# Nanobody designs against bacterial acyl carrier protein

The target is a bacterial acyl carrier protein: MTTTEKVCELILELKKKNISPADLKPEALLVDDLNLDSLDFTELMVLAEDAFAIQIPLEDTESLKTIGDAVEYFDKRLAG

The starting nanobody, numbered sequentially along its chain, is: EVQLVESGGGLVQAGGSLRLSCVASGIGADSYHRAWYRQPPGNERDWVATILGRKLYYADSVKGRFTVSRDNAKNTLYLQMNSLEPEDTATYYCWDFDNNIWGQGTLVTVSS

Here is the predicted structure of the unmutated complex.
């Protein structure tokens, strides 16, 4: 399962009644476009830590604005 | 270079079927967040279906009539369209998430 697949599936699970698969674009803003509030974002990070078997330092989350940002971040973390 | 090329469009009578193909080049077979969209004449581009890994998602208007599948050996995504209606008339586009690219489209015309 690719990084893109995991990230997009987690977002759909988190927001399944509020977004559709059509909303999942690399440039989509997690807050403004996908309506993740601070609790949603925190939950997404917890779900991602479990899904990728990593720990995400809080300071790393500040740069994660879009879906593309998240995918790129996790690709880097998983590559090493 | 990353490229998507759609084909299989044409003129079909209502109730008929078509299978569209989207051949990808320069994209790895292990990257599968792709979608079909369509743009009816004079209208905005509408979402039709998405493949996300092994999961398939469909717009309500096509659910039960359209099926997405793939052929990994050919790096090709298919859209099987059954029970076509005149409202399905549109240019159909393939889209890839990882590269954020579109194909050139293939025209489907459904006559009554």
């Amino acid at each position: 399962m690719t990084t893109t697949e995991k990230v997009c599936e987690l977002i759909l699970e988190l927001k399944k009644k509020n977004i559709s698969p059509a909303d999942l674009k690399p440039e989509a803003l997690l807050v403004d476009d996908l309506n993740l509030d601070s609790l949603d974002f925190t939950e997404l990070m917890v779900l991602a830590e479990d899904a990728f078997a990593i720990q995400i330092p809080l300071e790393d989350t500040e740069s994660l604005k879009t879906i593309g940002d998240a995918v790129e971040y996790f690709d880097k973390r998983l590559a090493g | 270079e990353v490229q998507l090329v759609e084909s299989g469009g044409g003129l079909v009578q209502a109730g008929g079927s078509l299978r569209l193909s989207c051949v990808a080049s320069g994209i790895g077979a292990d990257s599968y967040h792709r979608a079909w969209y369509r743009q009816p004449p004079g209208n905005e581009r509408d979402w039709v279906a998405t493949i996300l890994g092994r999961k398939l998602y469909y717009a309500d208007s096509v659910k039960g009539r359209f099926t997405v599948s793939r052929d990994n050996a050919k790096n090709t995504l298919y859209l099987q369209m059954n029970s076509l209606e005149p409202e399905d008339t549109a240019t159909y586009y393939c889209w890839d998430f990882d590269n954020n690219i579109w194909g050139q489209g293939t025209l489907v015309t459904v006559s009554s």

All structures and effects on binding described here are computed, and none has been tested by experiment.

## L52K

Lysine replaces L52 in CDR2 of the starting nanobody, which has no reliable placement on the target and so no contacts to assign. The design comes out behind in the prediction. Its placement is also uncertain, leaving the loss unexplained, and the starting sequence remains the current lead.

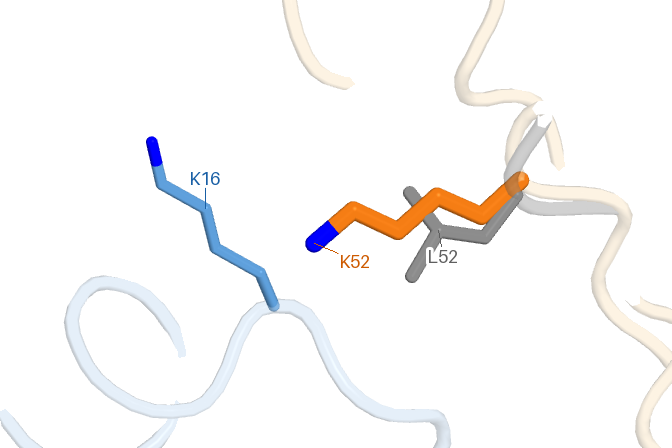
L52K near target K16, with the old binder laid onto the new pose, the old side chain in gray, the new in orange and the target residue in blue. Here and below, any dashes link polar atoms that lie close in one sampled model; some don't hold up in repeat predictions, and the text doesn't count them.

## Y57I

This change trades the aromatic ring of Y57 in CDR2, whose partners are undefined, for a branched isoleucine. It is expected to reduce affinity and is dropped. No dependable binding mode emerges to show whether the ring or its hydroxyl is missed.

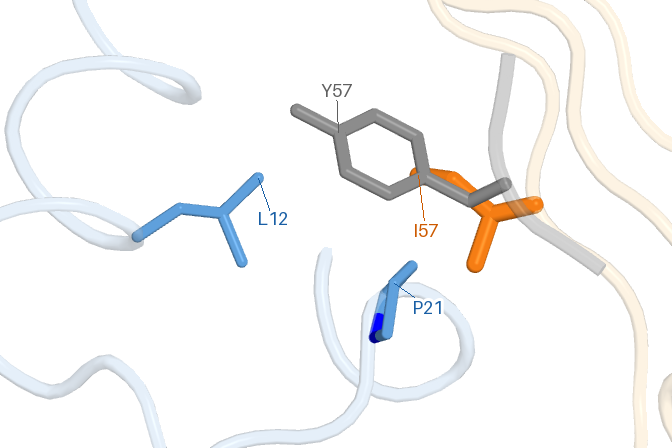
Y57I beside target L12 and P21.

## S31R

In CDR1, the small S31, also without established contacts, becomes a long, positively charged arginine. The prediction puts this design behind the starting sequence. The complex is still too uncertain to suggest a reason, and serine stays.

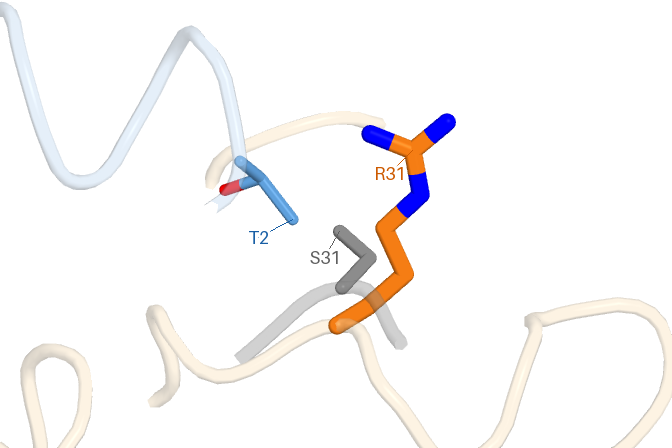
S31R shown with target T2.

## D30N

Asparagine removes the negative charge of D30 in CDR1 while keeping roughly its shape; what the aspartate touches is unresolved. Affinity is expected to fall, so the change is set aside. The nanobody again lacks a clear position, and no contact can be blamed.

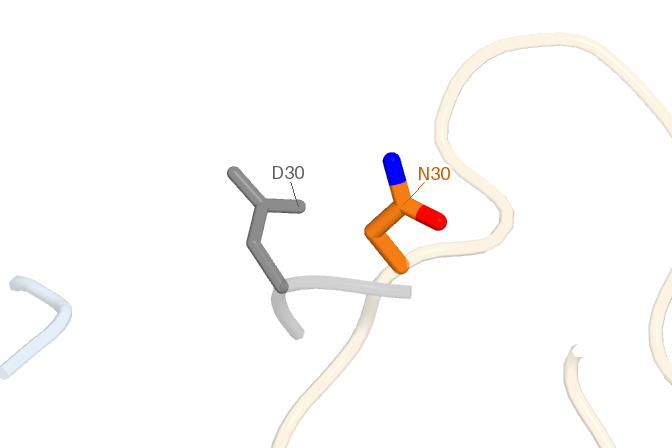
D30N, with no target residue close enough to be drawn.

## T50S

T50 in CDR2, which has no assignable partner, loses a methyl group but keeps its hydroxyl as serine. This design comes out behind in the prediction. Its model offers no trustworthy contacts to explain why, and the starting sequence is retained.

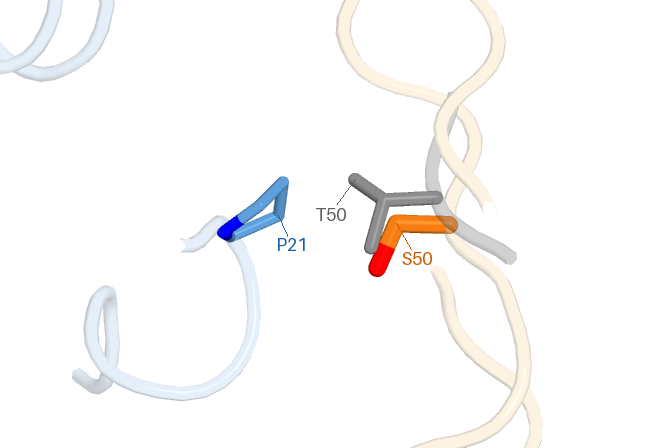
T50S next to target P21.

## Y32T

The bulky Y32 in CDR1, its contacts likewise undefined, gives way to a compact threonine. The design comes out far ahead in the prediction and becomes the current lead. The nanobody now takes up a well-defined position, with its T32 hydrogen bonded to target T2. Threonine probably places a hydroxyl at a useful distance, where the long tyrosine may obstruct a close approach.

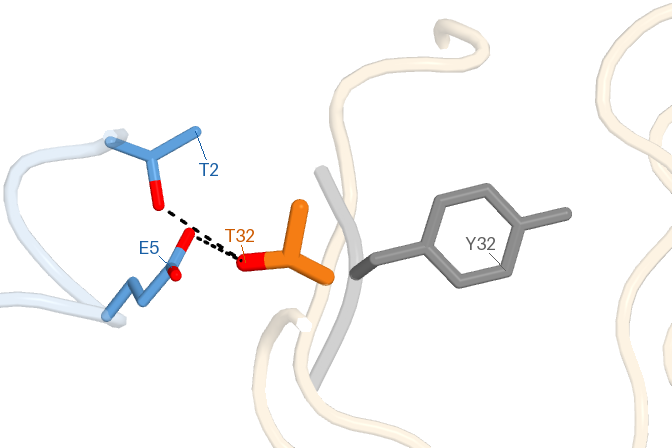
Y32T with target T2 and E5.

## D30P

With Y32T in place, proline replaces binder D30, which only grazes target T2. The change is expected to enhance affinity, making D30P+Y32T the current lead. P30 has no consistent contact with the target, so the gain is probably indirect, perhaps from proline restricting the CDR1 backbone to a suitable shape. Charge removal alone is a less likely reason, since D30N does not help the starting sequence.

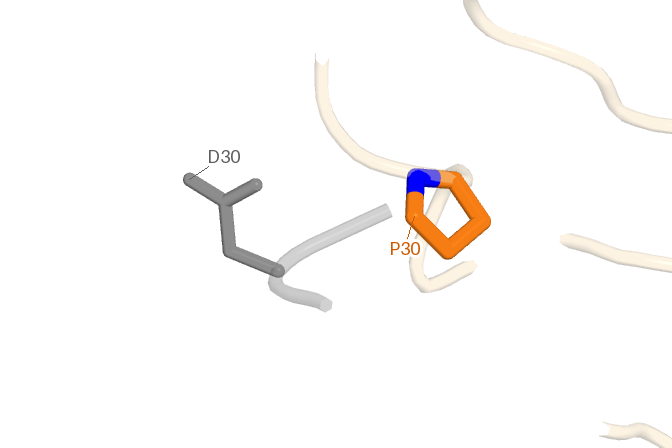
D30P with the old binder laid onto the new pose and no target residue near enough to show.

## L52Y

Binder L52 rests against E5, C8 and E9 on a target helix, and this design puts tyrosine there. A large loss of affinity is predicted, so leucine is kept. The variant no longer has a reliable placement, which suggests that a long, rigid ring cannot fit where leucine meets the helix.

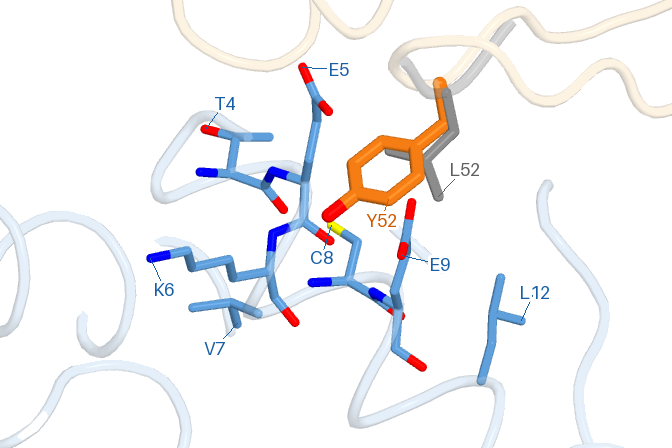
L52Y laid onto the earlier design's pose, among target residues including E5, C8, E9 and L12.

## H33S

Serine takes the place of H33 in CDR1, whose ring lies against target T4 and L24. In the prediction, the design falls far behind the current lead and is discarded. The binding mode becomes uncertain, plausibly because serine is too short to span the space between the helix bearing T4 and the loop bearing L24.

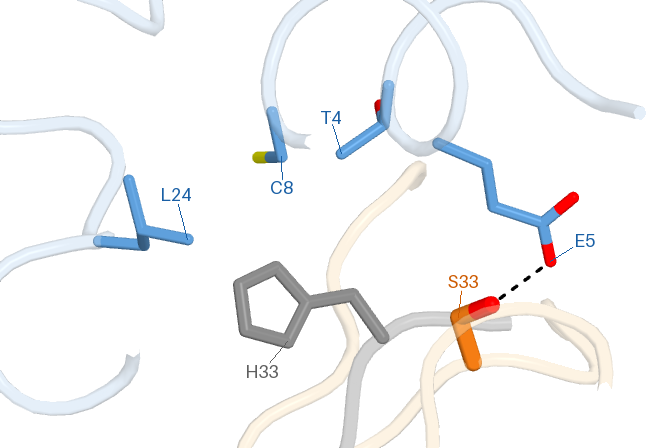
H33S with target T4, E5, C8 and L24.

## F97L

F97 in CDR3 nestles among target T4, C8, L24, K25, P26 and I67, and here it becomes leucine. This is expected to reduce affinity sharply, and F97 stays. The model loses its defined interface. Leucine is still hydrophobic, so the site appears to need the size and flat shape of the phenyl ring as well.

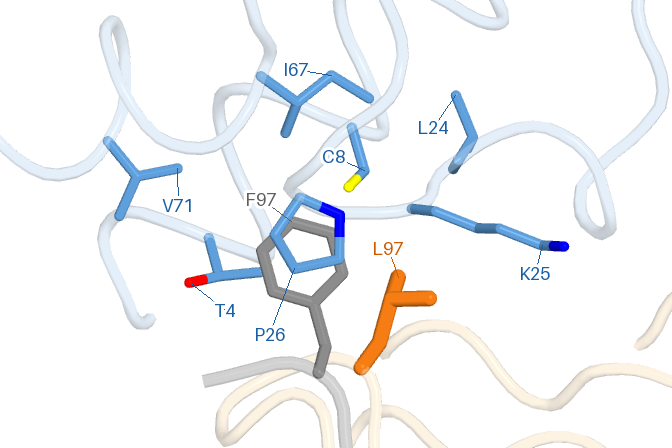
F97L surrounded by target T4, C8, L24, K25, P26, I67 and V71.

## G53S

This change adds a serine side chain at G53 in CDR2, which makes only glancing contact with target E5. The design comes out far behind in the prediction and is not carried forward. No convincing placement remains. There may be too little room beside the helix, or the loop may need backbone angles that favor glycine; the contacts cannot distinguish these.

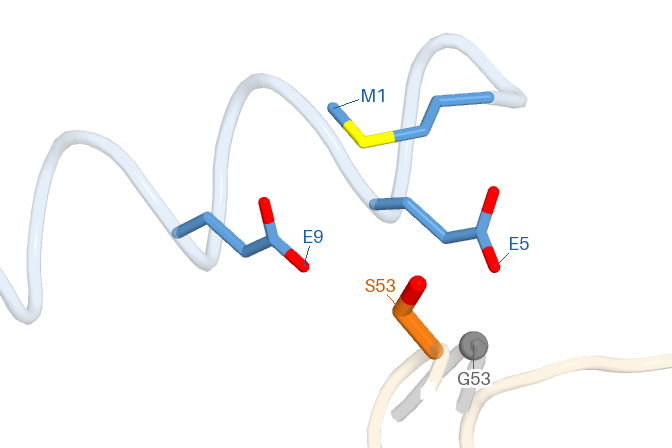
G53S near target M1, E5 and E9.

## T32Y

In the current lead, binder T32 sits against target T2 and E5 and hydrogen bonds to both. Restoring tyrosine, now alongside P30, is expected to reduce affinity greatly. The nanobody's position turns uncertain again, supporting the idea that tyrosine is too large here and indicating that P30 cannot compensate. Threonine is retained.

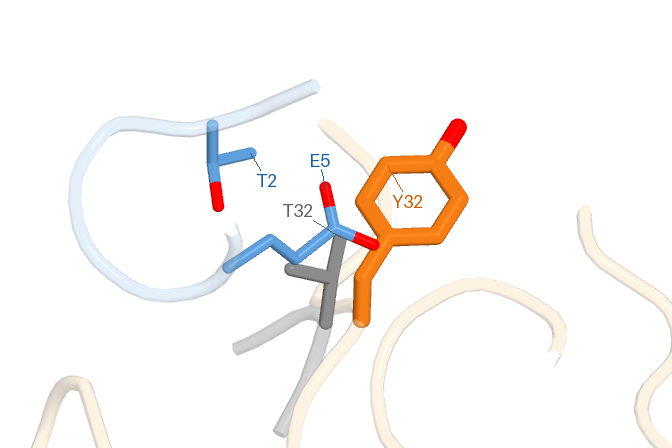
T32Y beside target T2 and E5.

## H33F

Phenylalanine replaces binder H33, exchanging the polar ring that touches target T4 and L24 for a somewhat larger, nonpolar one. The design comes out ahead in the prediction, and D30P+Y32T+H33F becomes the current lead. F33 keeps those contacts and also reaches target C8. It probably fills this largely nonpolar patch more completely, without the cost of burying histidine's nitrogens.

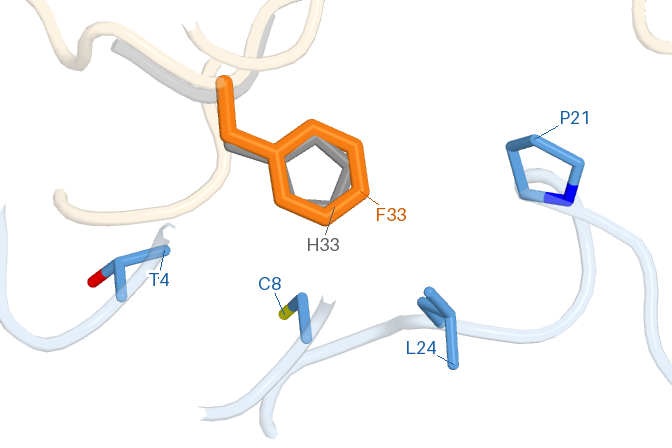
H33F with target T4, C8, P21 and L24.

## F97Q

Binder F97, still in contact with target T4, C8, L24, K25, P26 and I67, is changed to glutamine. Predicted affinity drops steeply, leaving the current lead in place. The variant has no dependable binding mode. A flexible, polar amide seems a poor substitute in this mostly hydrophobic site, consistent with the need for a ring inferred from F97L.

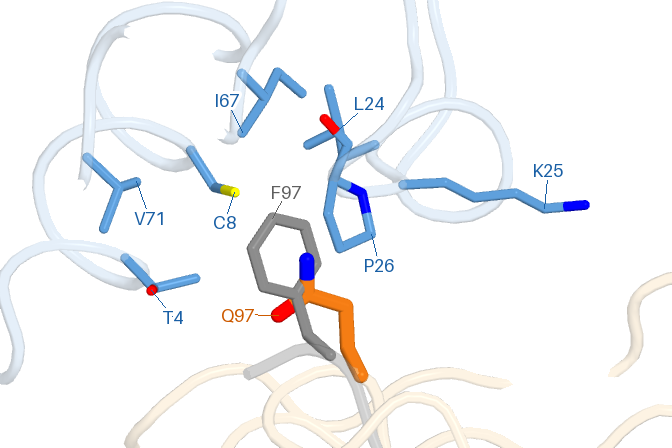
F97Q amid target T4, C8, L24, K25, P26, I67 and V71.

## D98N

D98 in CDR3 hydrogen bonds to target T4, and this design substitutes its neutral counterpart, asparagine. The prediction places it far behind the current lead, so aspartate stays. N98 still hydrogen bonds to T4, and the contacts therefore do not explain the loss. The negative charge may strengthen that bond or contribute over a longer range.

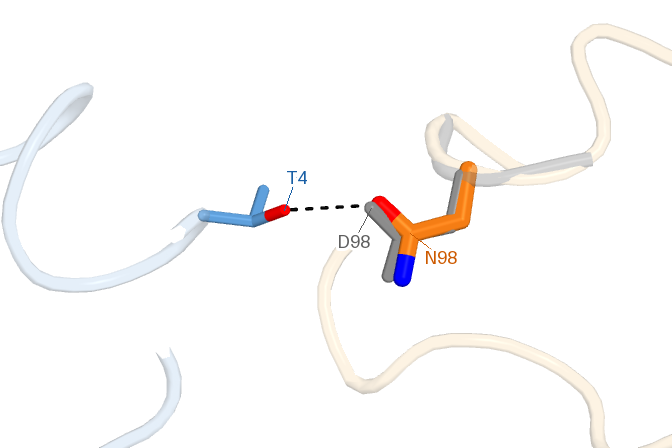
D98N next to target T4.

## D98E

Glutamate keeps the charge of binder D98 but lengthens the side chain that bonds to target T4. The change is expected to reduce affinity, though less severely than D98N, and is not kept. E98 preserves the hydrogen bond and also presses against T4. Together, these designs suggest that charge matters most and that the shorter aspartate positions it better.

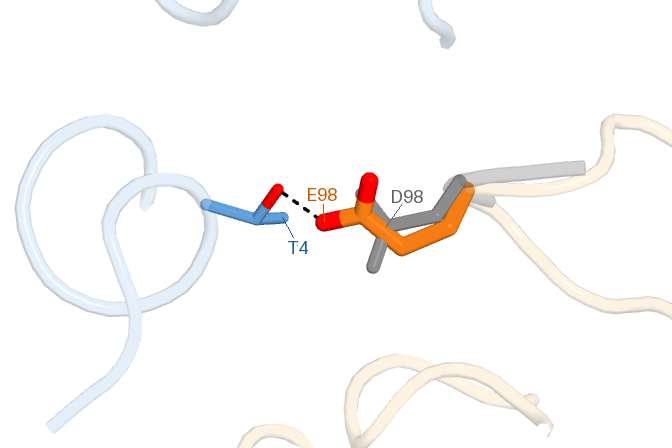
D98E shown with target T4.

## L52H

Histidine is introduced at binder L52, which lies along target E5, C8 and E9. This design comes out far behind in the prediction, and the current lead stands. Its interface cannot be modeled reliably. With lysine and tyrosine also disfavored, the position seems to prefer a compact, nonpolar side chain despite the glutamates nearby.

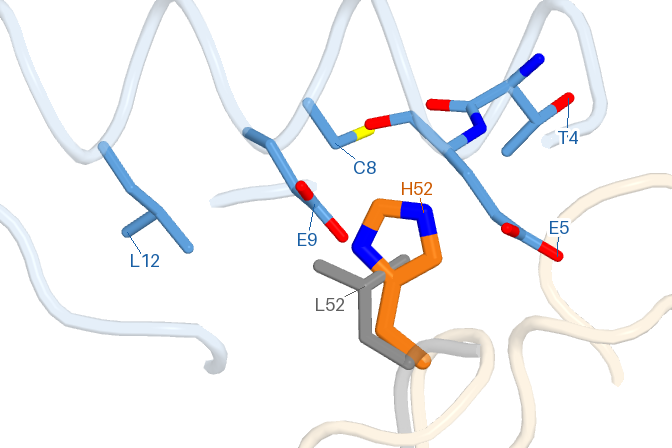
L52H laid onto the earlier design's pose, with target T4, E5, C8, E9 and L12.

## F33G

Glycine removes the whole side chain of binder F33, which touches target T4, C8 and L24. Affinity is expected to fall substantially, and phenylalanine is kept. The nanobody no longer settles in a clear position. As with serine here, lost packing is the likely cause, and glycine may also loosen CDR1.

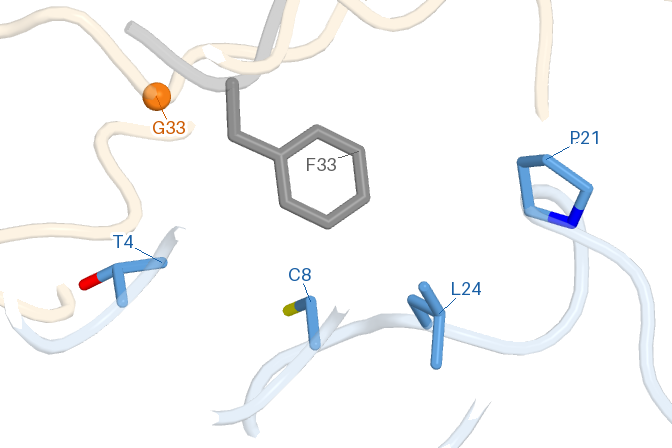
F33G with target T4, C8, P21 and L24.

## D30P+Y32T+H33F

The best design overall combines D30P+Y32T+H33F and comes out far ahead of the starting nanobody in the prediction, with a confidently modeled interface.

Its sequence is: EVQLVESGGGLVQAGGSLRLSCVASGIGAPSTFRAWYRQPPGNERDWVATILGRKLYYADSVKGRFTVSRDNAKNTLYLQMNSLEPEDTATYYCWDFDNNIWGQGTLVTVSS

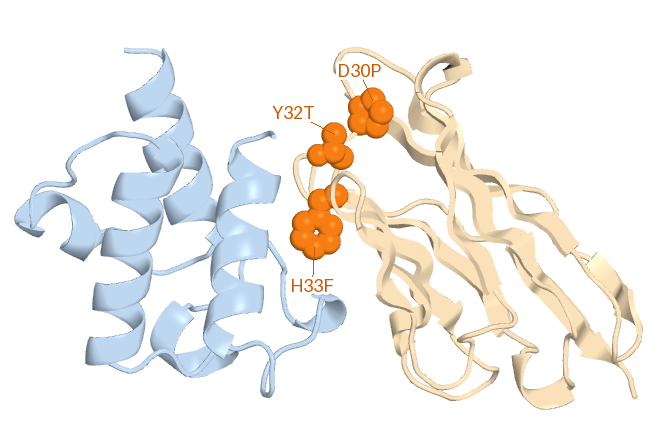
The whole complex, with the target in pale blue, the binder in pale orange and the side chains changed by D30P+Y32T+H33F as orange spheres.

Against this target, the predictions favor an aromatic center: binder F33 and F97 share the patch around target T4, C8 and L24, and F97 extends to K25, P26 and I67. Beside it they favor a compact, aliphatic L52 against the helix, glycine at 53, a small T32 that hydrogen bonds to target E5, and a short, negatively charged D98 bonded to target T4. Proline is preferred at binder position 30, probably for its effect on loop shape.

Other modeled contacts surround this center. Binder framework residue W47 meets target P21 and A22, binder T50 meets P21, and binder Y57 meets L12 and P21. Binder K55 forms a salt bridge with target E9, binder W95 lies against target K25 and P26, and binder N100 touches target P26 and hydrogen bonds to E27. Of these binder positions, only 50 and 57 are varied, and only in the starting sequence, so their preferences are less certain.

The predictions argue against tyrosine at binder position 32, very small residues at 33, lysine or polar rings at 52, serine at 53, loss of the ring at 97, and neutralizing or lengthening D98. They favor close nonpolar packing at the center, with short hydrogen-bonding side chains at its edge.